Student: A glycine lies midway along a helix of our target, a prophage protein, leaving a gap among bulkier side chains. We start from a 93-residue minibinder that covers it.

The target sequence: MKLSDYLKSIDHLDEKMEKAVIIAGYEKMFGEHYRLPQEQFADLMELPLPKLRRVIHEMKKAID

The starting binder: SKKKKRRKKFKKKIAKIMDKFDKKMDKAGKKWDKYIKKAEKVRKKLSKKERKKLDKIVEKKGKKMMKIPMKHFFKYVDDVEKAFEEYEKKMKQ

Computed backbone of the complex, before any changes:
């Protein structure tokens, strides 16, 4: 399934869509190489966008 | 309409960003799969002690190989955020 296929079902372009696009990319990356625990994925989807951005920033710092 | 045209153009831009990232993840996944297949063939011929050593080597390789996909992901997030900011600015005009 192409990652951009998620856009076929989206008619509005707002903060919810931005979050969904970011999470879809995260799932693609970890879903192909490492299994993503269902709990961790559900937690990310529940985060408001500003908190999601912070989590991603912290992951970037941990790798650098 | 003007809004409908802008929305369609923006959706196309996001799709391009997603497609580019998707291709990079597929490439990284194929490299990992190829490495794991080789490691599994070697593992079958090893003693219990040797398998423990191989598993540690494979784990270390996995951590190294994950660095490139993660860097692409951070760029992907940045590109998505910038595209949404630009779109929101244009829709306010």
């Amino acid at each position: 399934m192409k990652l951009s296929d998620y856009l076929k079902s989206i008619d509005h372009l707002d903060e919810k869509m931005e979050k969904a696009v970011i999470i879809a990319g995260y799932e693609k990356m970890f879903g192909e190489h490492y299994r993503l625990p269902q709990e961790q994925f559900a937690d990310l989807m529940e985060l408001p966008l500003p908190k999601l951005r912070r989590v991603i920033h912290e992951m970037k710092k941990a790798i650098d | 309409s003007k809004k409908k045209k802008r929305r369609k153009k923006f959706k196309k831009k996001i799709a391009k960003i997603m497609d580019k990232f998707d291709k990079k993840m597929d490439k990284a996944g194929k490299k990992w799969d190829k490495y794991i297949k080789k490691a599994e063939k070697v593992r079958k011929k090893l003693s219990k002690k040797e398998r423990k050593k191989l598993d540690k080597i494979v784990e270390k390789k996995g951590k190294k190989m994950m660095k490139i996909p993660m860097k692409h992901f951070f760029k992907y997030v940045d590109d998505v955020e910038k595209a949404f900011e630009e779109y929101e600015k244009k829709m306010k005009q």

How do they meet?

Tutor: That residue is target Gly25, and the binder lays two helices over it and its neighbours. All structures and effects here come from computation, not from experiment. Each round makes substitutions in the working design, the best binder so far, and is judged against it.

Student: What happens with p.Ile14Asp, p.Asp22Val and p.Phe84Lys?

Tutor: Binder Ile14 touches target Leu7, Asp22 bonds to target Lys28 and the Leu3 backbone, and Phe84 rests on target Met17 and Glu18. The variant ranks far worse, with no reliable pose. Charging two hydrophobic contacts while removing a salt bridge probably mismatches the surface.

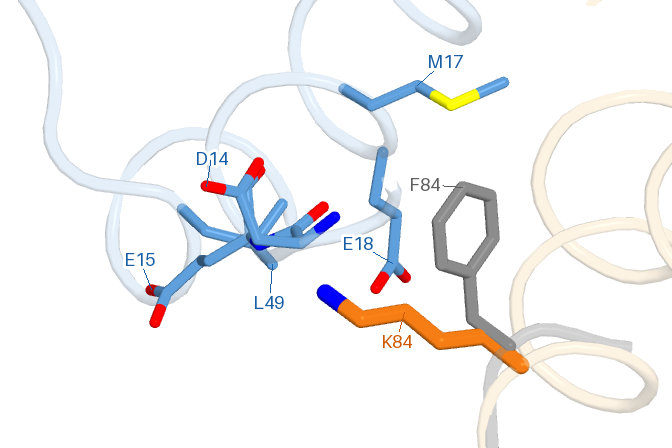
Binder p.Phe84Lys, overlaid on the earlier pose near target Met17 and Glu18, with the old side chain gray, the new one orange and target residues blue. Dashes in these pictures mark polar contacts in a single prediction; the text goes by what most predictions agree on, which may be fewer bonds.

Student: And p.Lys11Phe with p.Phe73Gln?

Tutor: Binder Lys11 meets target Leu13 and the Ile10 backbone, while Phe73 lies against target Gly25, Tyr26, Met29 and Ile56. Predicted affinity decreases sharply, and placement becomes uncertain. Polar glutamine may cover the glycine poorly, though the lysine's loss could also matter.

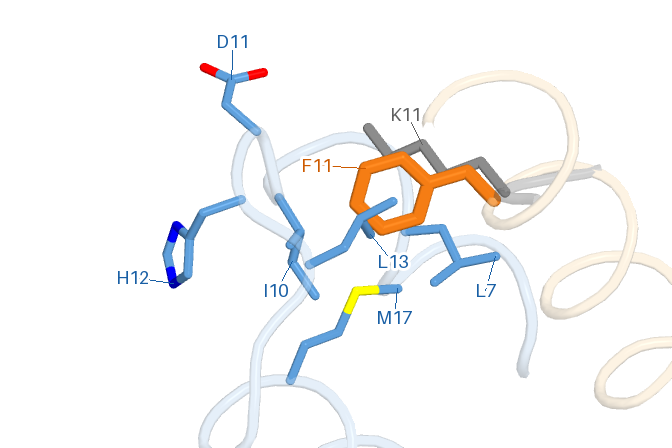
Binder p.Lys11Phe, overlaid on the earlier pose near target Ile10 and Leu13.

Student: What about p.Pro69Ala and p.Phe73Trp?

Tutor: Binder Pro69 shares target Met29 with Phe73. The pair is predicted to be tolerated, without gain, so it is not kept. Alanine still reaches Met29, and tryptophan retains the ring's contacts while adding a hydrogen bond to the target's Ile22 backbone. Binder Met66 loses target Met29, perhaps offsetting that.

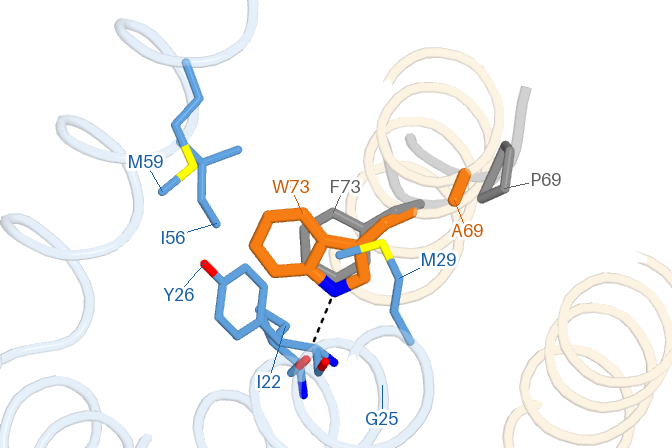
Binder p.Phe73Trp and p.Pro69Ala beside target Ile22, Gly25 and Met29.

Student: How do p.Phe73Ala and p.Tyr87Gln fare?

Tutor: Binder Phe73 covers the target's glycine, and Tyr87 leans on target Leu13. The predicted effect is strongly negative. No dependable complex emerges, plausibly because neither replacement offers the broad nonpolar face of a ring.

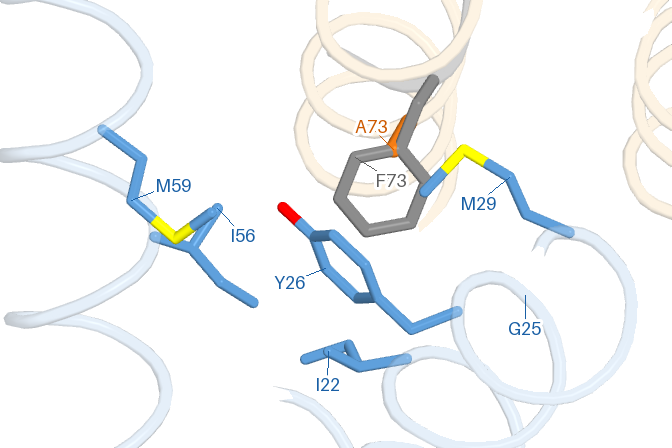
Binder p.Phe73Ala facing target Gly25, Tyr26 and Met29.

Student: What follows from p.Lys63Arg, p.Val80Ala and p.Phe84Tyr?

Tutor: Binder Lys63 grazes target Tyr34, Val80 meets target Val21, and Phe84 covers target Met17 and Glu18. This round ranks far worse, leaving the pose unresolved. Shortening valine may open a gap, or tyrosine's hydroxyl may fit badly.

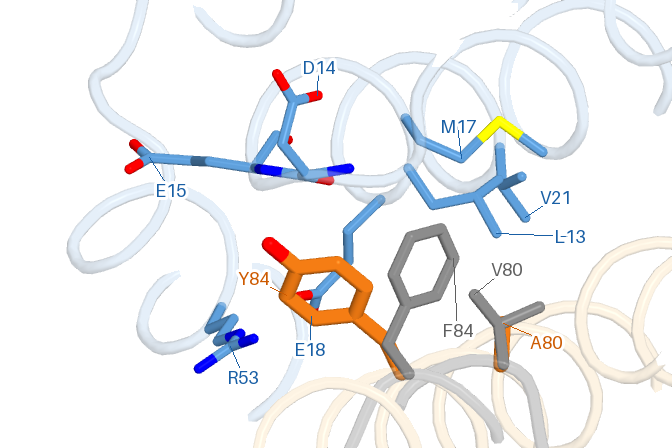
Binder p.Phe84Tyr and p.Val80Ala near target Met17, Glu18 and Val21.

Student: And p.Tyr76Gln with p.Glu81Tyr?

Tutor: Binder Tyr76 touches target Gly25 and hydrogen-bonds to the Val21 backbone, while Glu81 forms a salt bridge with target Arg53. The pair is predicted to be severely damaging. New contacts are uncertain, but losing both a ring over the glycine and a charge pair could explain it.

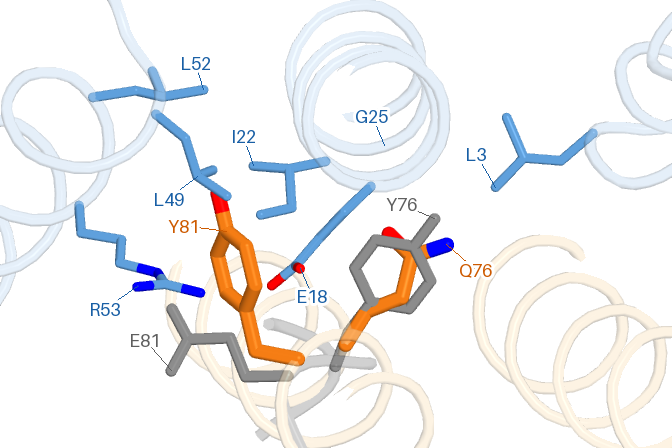
Binder p.Glu81Tyr and p.Tyr76Gln, overlaid on the earlier pose near target Gly25 and Arg53.

Student: What of p.Ala28Lys, p.Phe73Arg and p.Val80Lys?

Tutor: Binder Ala28 skims target His33, while Phe73 and Val80 face the target helix carrying Gly25 and Val21. Predicted affinity decreases steeply, with no convincing arrangement. Burying positive charges against that nonpolar stretch is probably costly, since they must shed water.

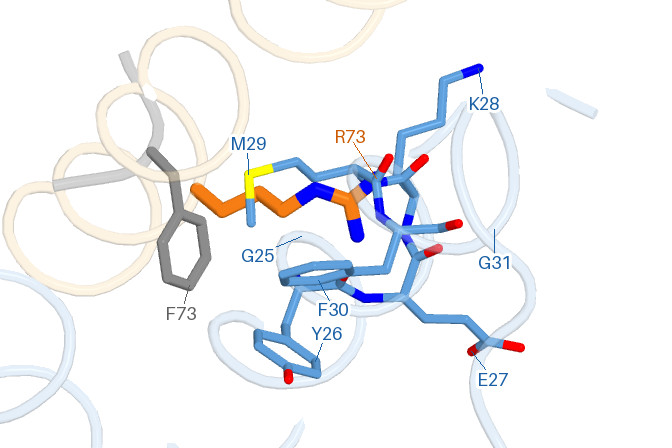
Binder p.Phe73Arg, overlaid on the earlier pose near target Gly25 and Met29.

Student: How about p.Met18Gly, p.Ala28Asp and p.Met66Val?

Tutor: Binder Met18 nestles among target Leu3, Ser4, Leu7 and Val21, Ala28 borders target His33, and Met66 spans target Met29, Phe30 and Tyr34. The variant ranks worse and cannot be placed reliably. Both methionine replacements lack reach, and glycine may also loosen the helix.

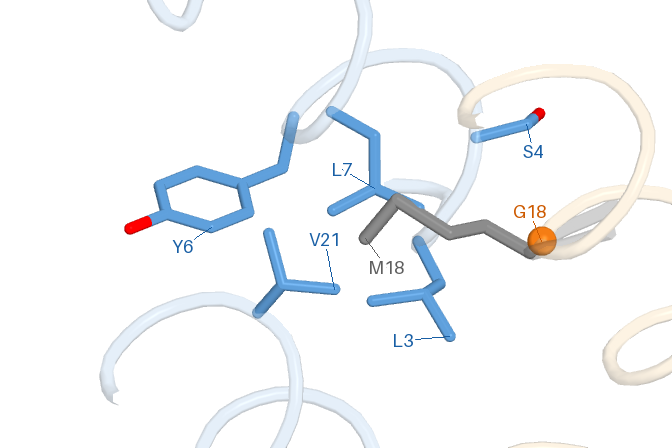
Binder p.Met18Gly beside target Leu3, Ser4, Leu7 and Val21.

Student: What happens with p.Arg7Ala, p.Phe74Tyr and p.Tyr87Leu?

Tutor: Binder Arg7 and Tyr87 both touch target Leu13, while Phe74 sits against target Ile56, Met59, Lys60 and Ile63. The combination is predicted to be advantageous and becomes the working design. Tyrosine and leucine keep their predecessors' partners, while alanine hardly reaches Leu13. Binder Tyr76 gains packing against target Val21, and binder Glu88 no longer sits close to target Glu18. Reduced repulsion may help, but no single substitution can take the credit.

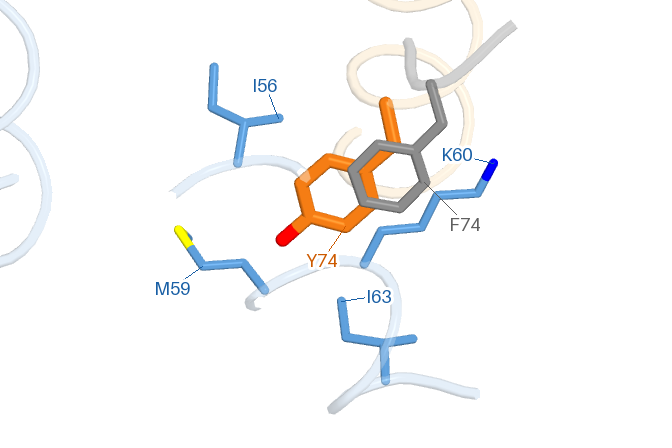
Binder p.Phe74Tyr against target Ile56, Met59, Lys60 and Ile63.

Student: And p.Lys8Arg with p.Phe73Trp?

Tutor: Binder Lys8 has no lasting target contact, and Phe73 still covers target Gly25. The predicted effect is strongly negative, and the pose is uncertain. The contacts do not explain this, given that tryptophan is tolerated in the earlier pairing.

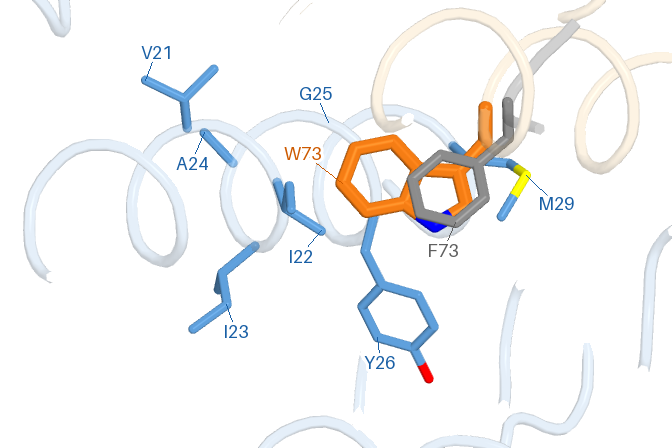
Binder p.Phe73Trp, overlaid on the earlier pose near target Ile22, Gly25 and Tyr26.

Student: What if p.Phe73Trp comes with p.Tyr74Phe?

Tutor: The binder's existing rings share target Ile56, with Phe73 extending toward target Gly25 and Tyr74 toward target Ile63. Predicted affinity is about unchanged, and the working design stays. Both new rings keep the same partners, suggesting that tryptophan can fit but adds little.

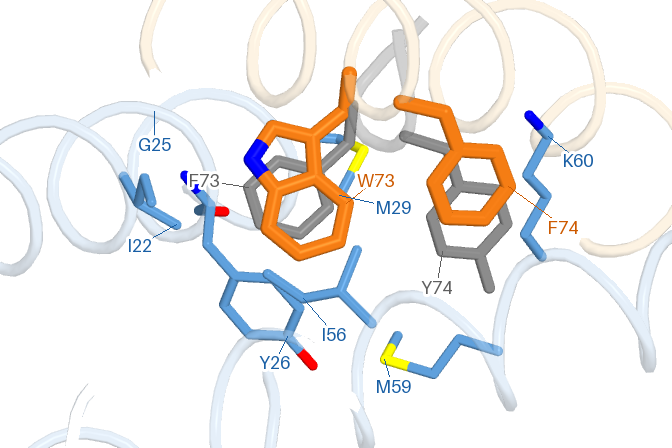
Binder p.Phe73Trp and p.Tyr74Phe near target Gly25, Ile56 and Lys60.

Student: How do p.Gly29Ala and p.Tyr76Gln fare?

Tutor: Binder Gly29 brushes target His33 and Tyr34, and Tyr76 engages target Val21 and Gly25. The variant ranks far worse, without a trustworthy pose. Glutamine at 76 again accompanies a large loss, hinting that the tyrosine matters, although neither round isolates it.

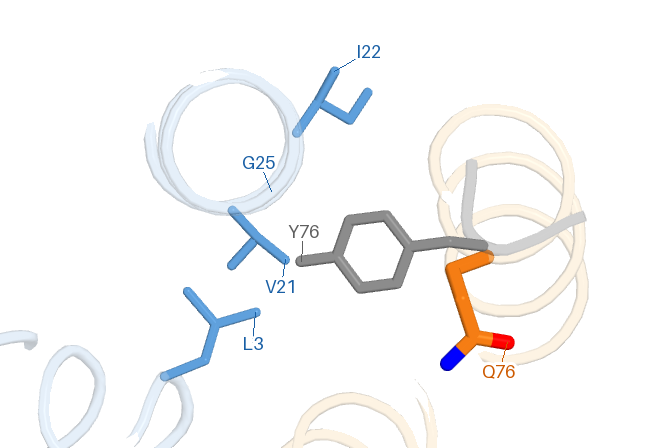
Binder p.Tyr76Gln, overlaid on the earlier pose near target Val21 and Gly25.

Student: And p.Phe73Gly with p.Tyr74Trp?

Tutor: These binder rings cover the target from Gly25 across Ile56 to Ile63. The substitutions are predicted to be highly damaging, and no clear placement results. Glycine probably leaves a cavity that a larger neighbour cannot fill.

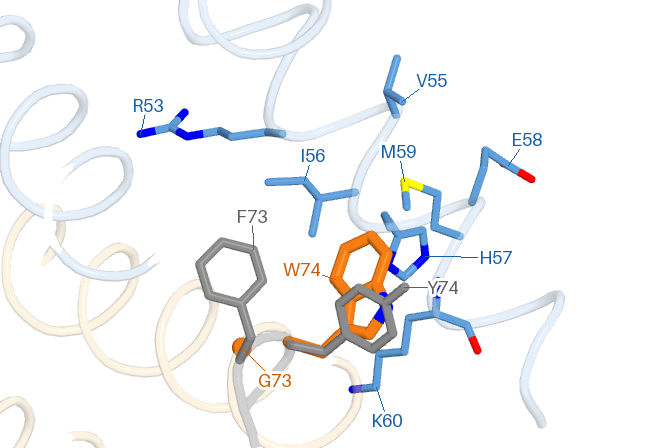
Binder p.Tyr74Trp and p.Phe73Gly, overlaid on the earlier pose near target Ile56, Met59 and Lys60.

Student: What about p.Trp32Asn and p.Tyr74Phe?

Tutor: Binder Trp32 rests on target Leu36, and Tyr74 on target Ile56, Met59, Lys60 and Ile63. Predicted affinity increases greatly, so both substitutions enter the working design. Phenylalanine keeps those partners. Asparagine hydrogen-bonds to the target's His33 backbone and touches Tyr34, binder Asp33 gains a hydrogen bond to the same histidine, and binder Ile14 reaches target Met17. A small polar residue seems to suit this loop, though its contribution is not isolated.

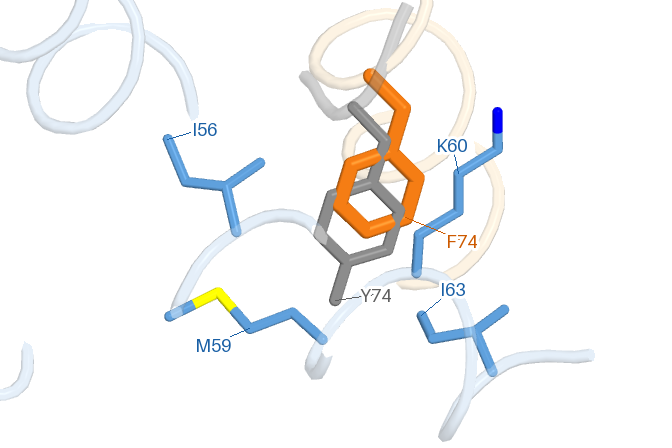
Binder p.Tyr74Phe against target Ile56, Met59, Lys60 and Ile63.

Student: What follows from p.Ile14Val, p.Glu81Asp and p.Leu87Ile?

Tutor: Binder Ile14 now touches target Leu7, Met17 and Val21, Glu81 pairs with target Arg53, and Leu87 meets target Leu13. The result ranks far worse. Isoleucine keeps its partner, but valine retains only Leu7, and aspartate, though still paired with Arg53, lies near target Glu18. Thinner packing and charge repulsion probably make these conservative substitutions costly.

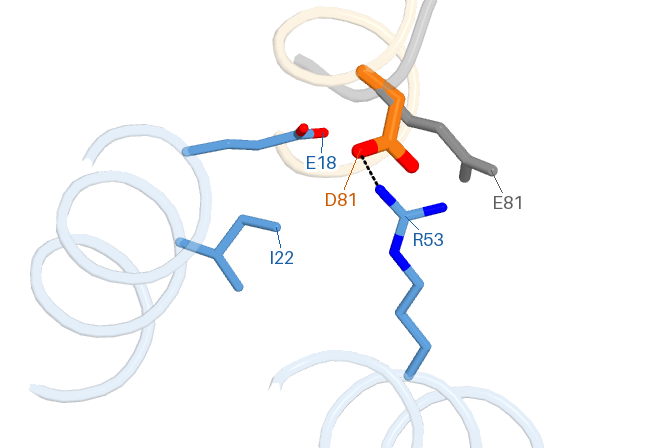
Binder p.Glu81Asp near target Glu18 and Arg53.

Student: And p.Phe10Met, p.Ile14Thr and p.Asp78Tyr?

Tutor: Binder Phe10 covers target Leu13 and Met17, adjoining the patch under Ile14, while Asp78 scarcely reaches target Lys60. The predicted effect is heavily negative, with no settled pose. Removing a ring and introducing a hydroxyl may weaken that hydrophobic cluster.

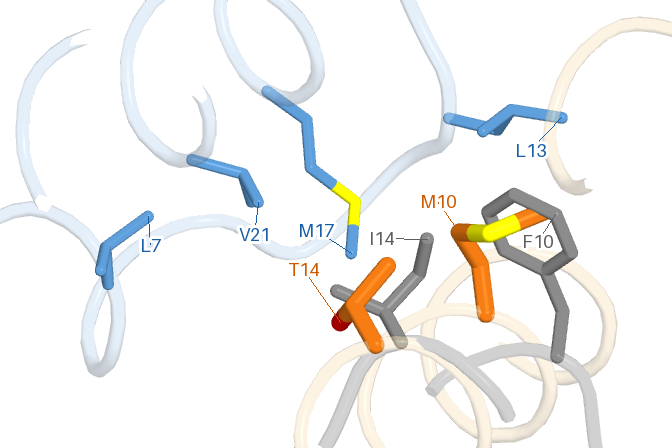
Binder p.Ile14Thr and p.Phe10Met near target Leu7, Leu13, Met17 and Val21.

Student: How about p.Lys30Pro, p.Lys71Arg and p.Val77Ala?

Tutor: The binder lysines lightly touch target His33 and Ile63 respectively, and Val77 sits against target Ile22 and Ile56. Predicted affinity decreases markedly, and new contacts cannot be assigned. Proline may disrupt the first helix, while alanine may leave the isoleucines poorly covered.

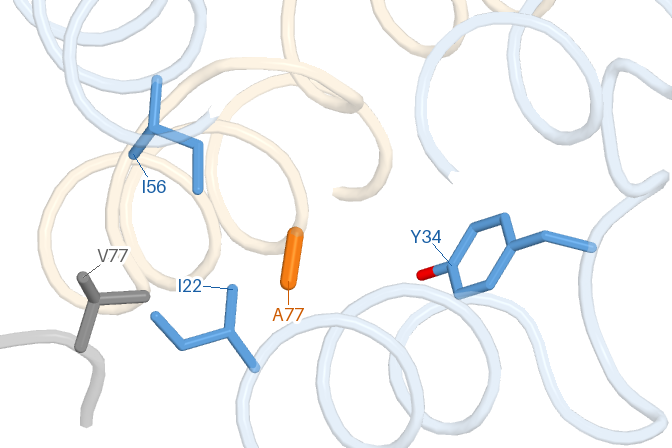
Binder p.Val77Ala, overlaid on the earlier pose near target Ile22 and Ile56.

Student: What happens with p.Asp22Asn, p.Met25Ile and p.Asn32Trp?

Tutor: Binder Asp22 holds target Lys28 and the Leu3 backbone, Met25 touches target Lys28 and Met29, and Asn32 bonds to the target's His33 backbone. This round ranks far worse. Isoleucine keeps its partners, but Asn22 trades the salt bridge for a hydrogen bond and loses the backbone bond, while tryptophan only grazes His33. Weakening both polar anchors is the likely cause.

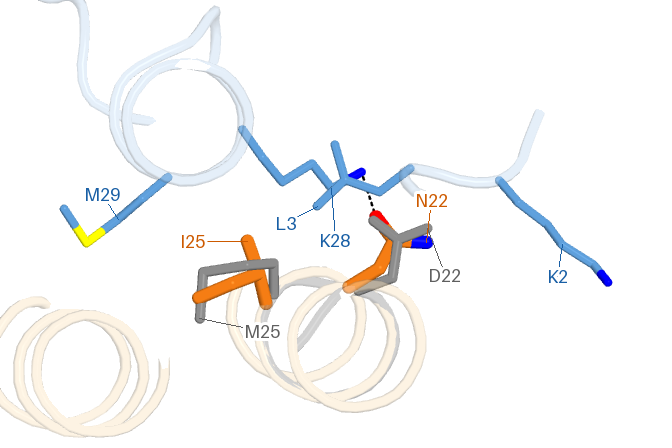
Binder p.Asp22Asn and p.Met25Ile beside target Leu3, Lys28 and Met29.

Student: Which design is best overall?

Tutor: The working design carrying p.Arg7Ala, p.Trp32Asn and p.Tyr87Leu, with position 74 back to phenylalanine. It ranks far better than the start, and its interface is predicted with confidence.

Its sequence: SKKKKRAKKFKKKIAKIMDKFDKKMDKAGKKNDKYIKKAEKVRKKLSKKERKKLDKIVEKKGKKMMKIPMKHFFKYVDDVEKAFEELEKKMKQ

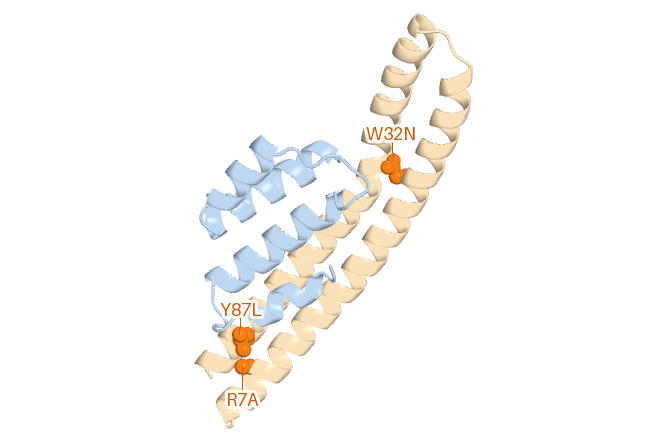
The final complex, with the target pale blue, the binder pale orange and side chains that differ from the start as orange spheres.

Student: So what does this target want from a binder?

Tutor: The predictions favor aromatic cover over target Gly25, here including binder Phe73 and Tyr76, with phenylalanine or tyrosine at 74 against the target's Ile56 helix. Around these, they favor full-sized hydrophobic side chains: binder Phe10, Ile14, Met18, Met66, Val77, Val80, Phe84 and Leu87.

At the edges, they favor matched polar groups: binder Asp22 for target Lys28, binder Glu81 for target Arg53, and binder Asn32 and Asp33 for the target's His33 loop. Because substitutions come in groups, each preference is an inference. Overall, the predictions argue against shrinking or charging the hydrophobic contacts, bringing acids close to target Glu18, and introducing glycine or proline into the helices.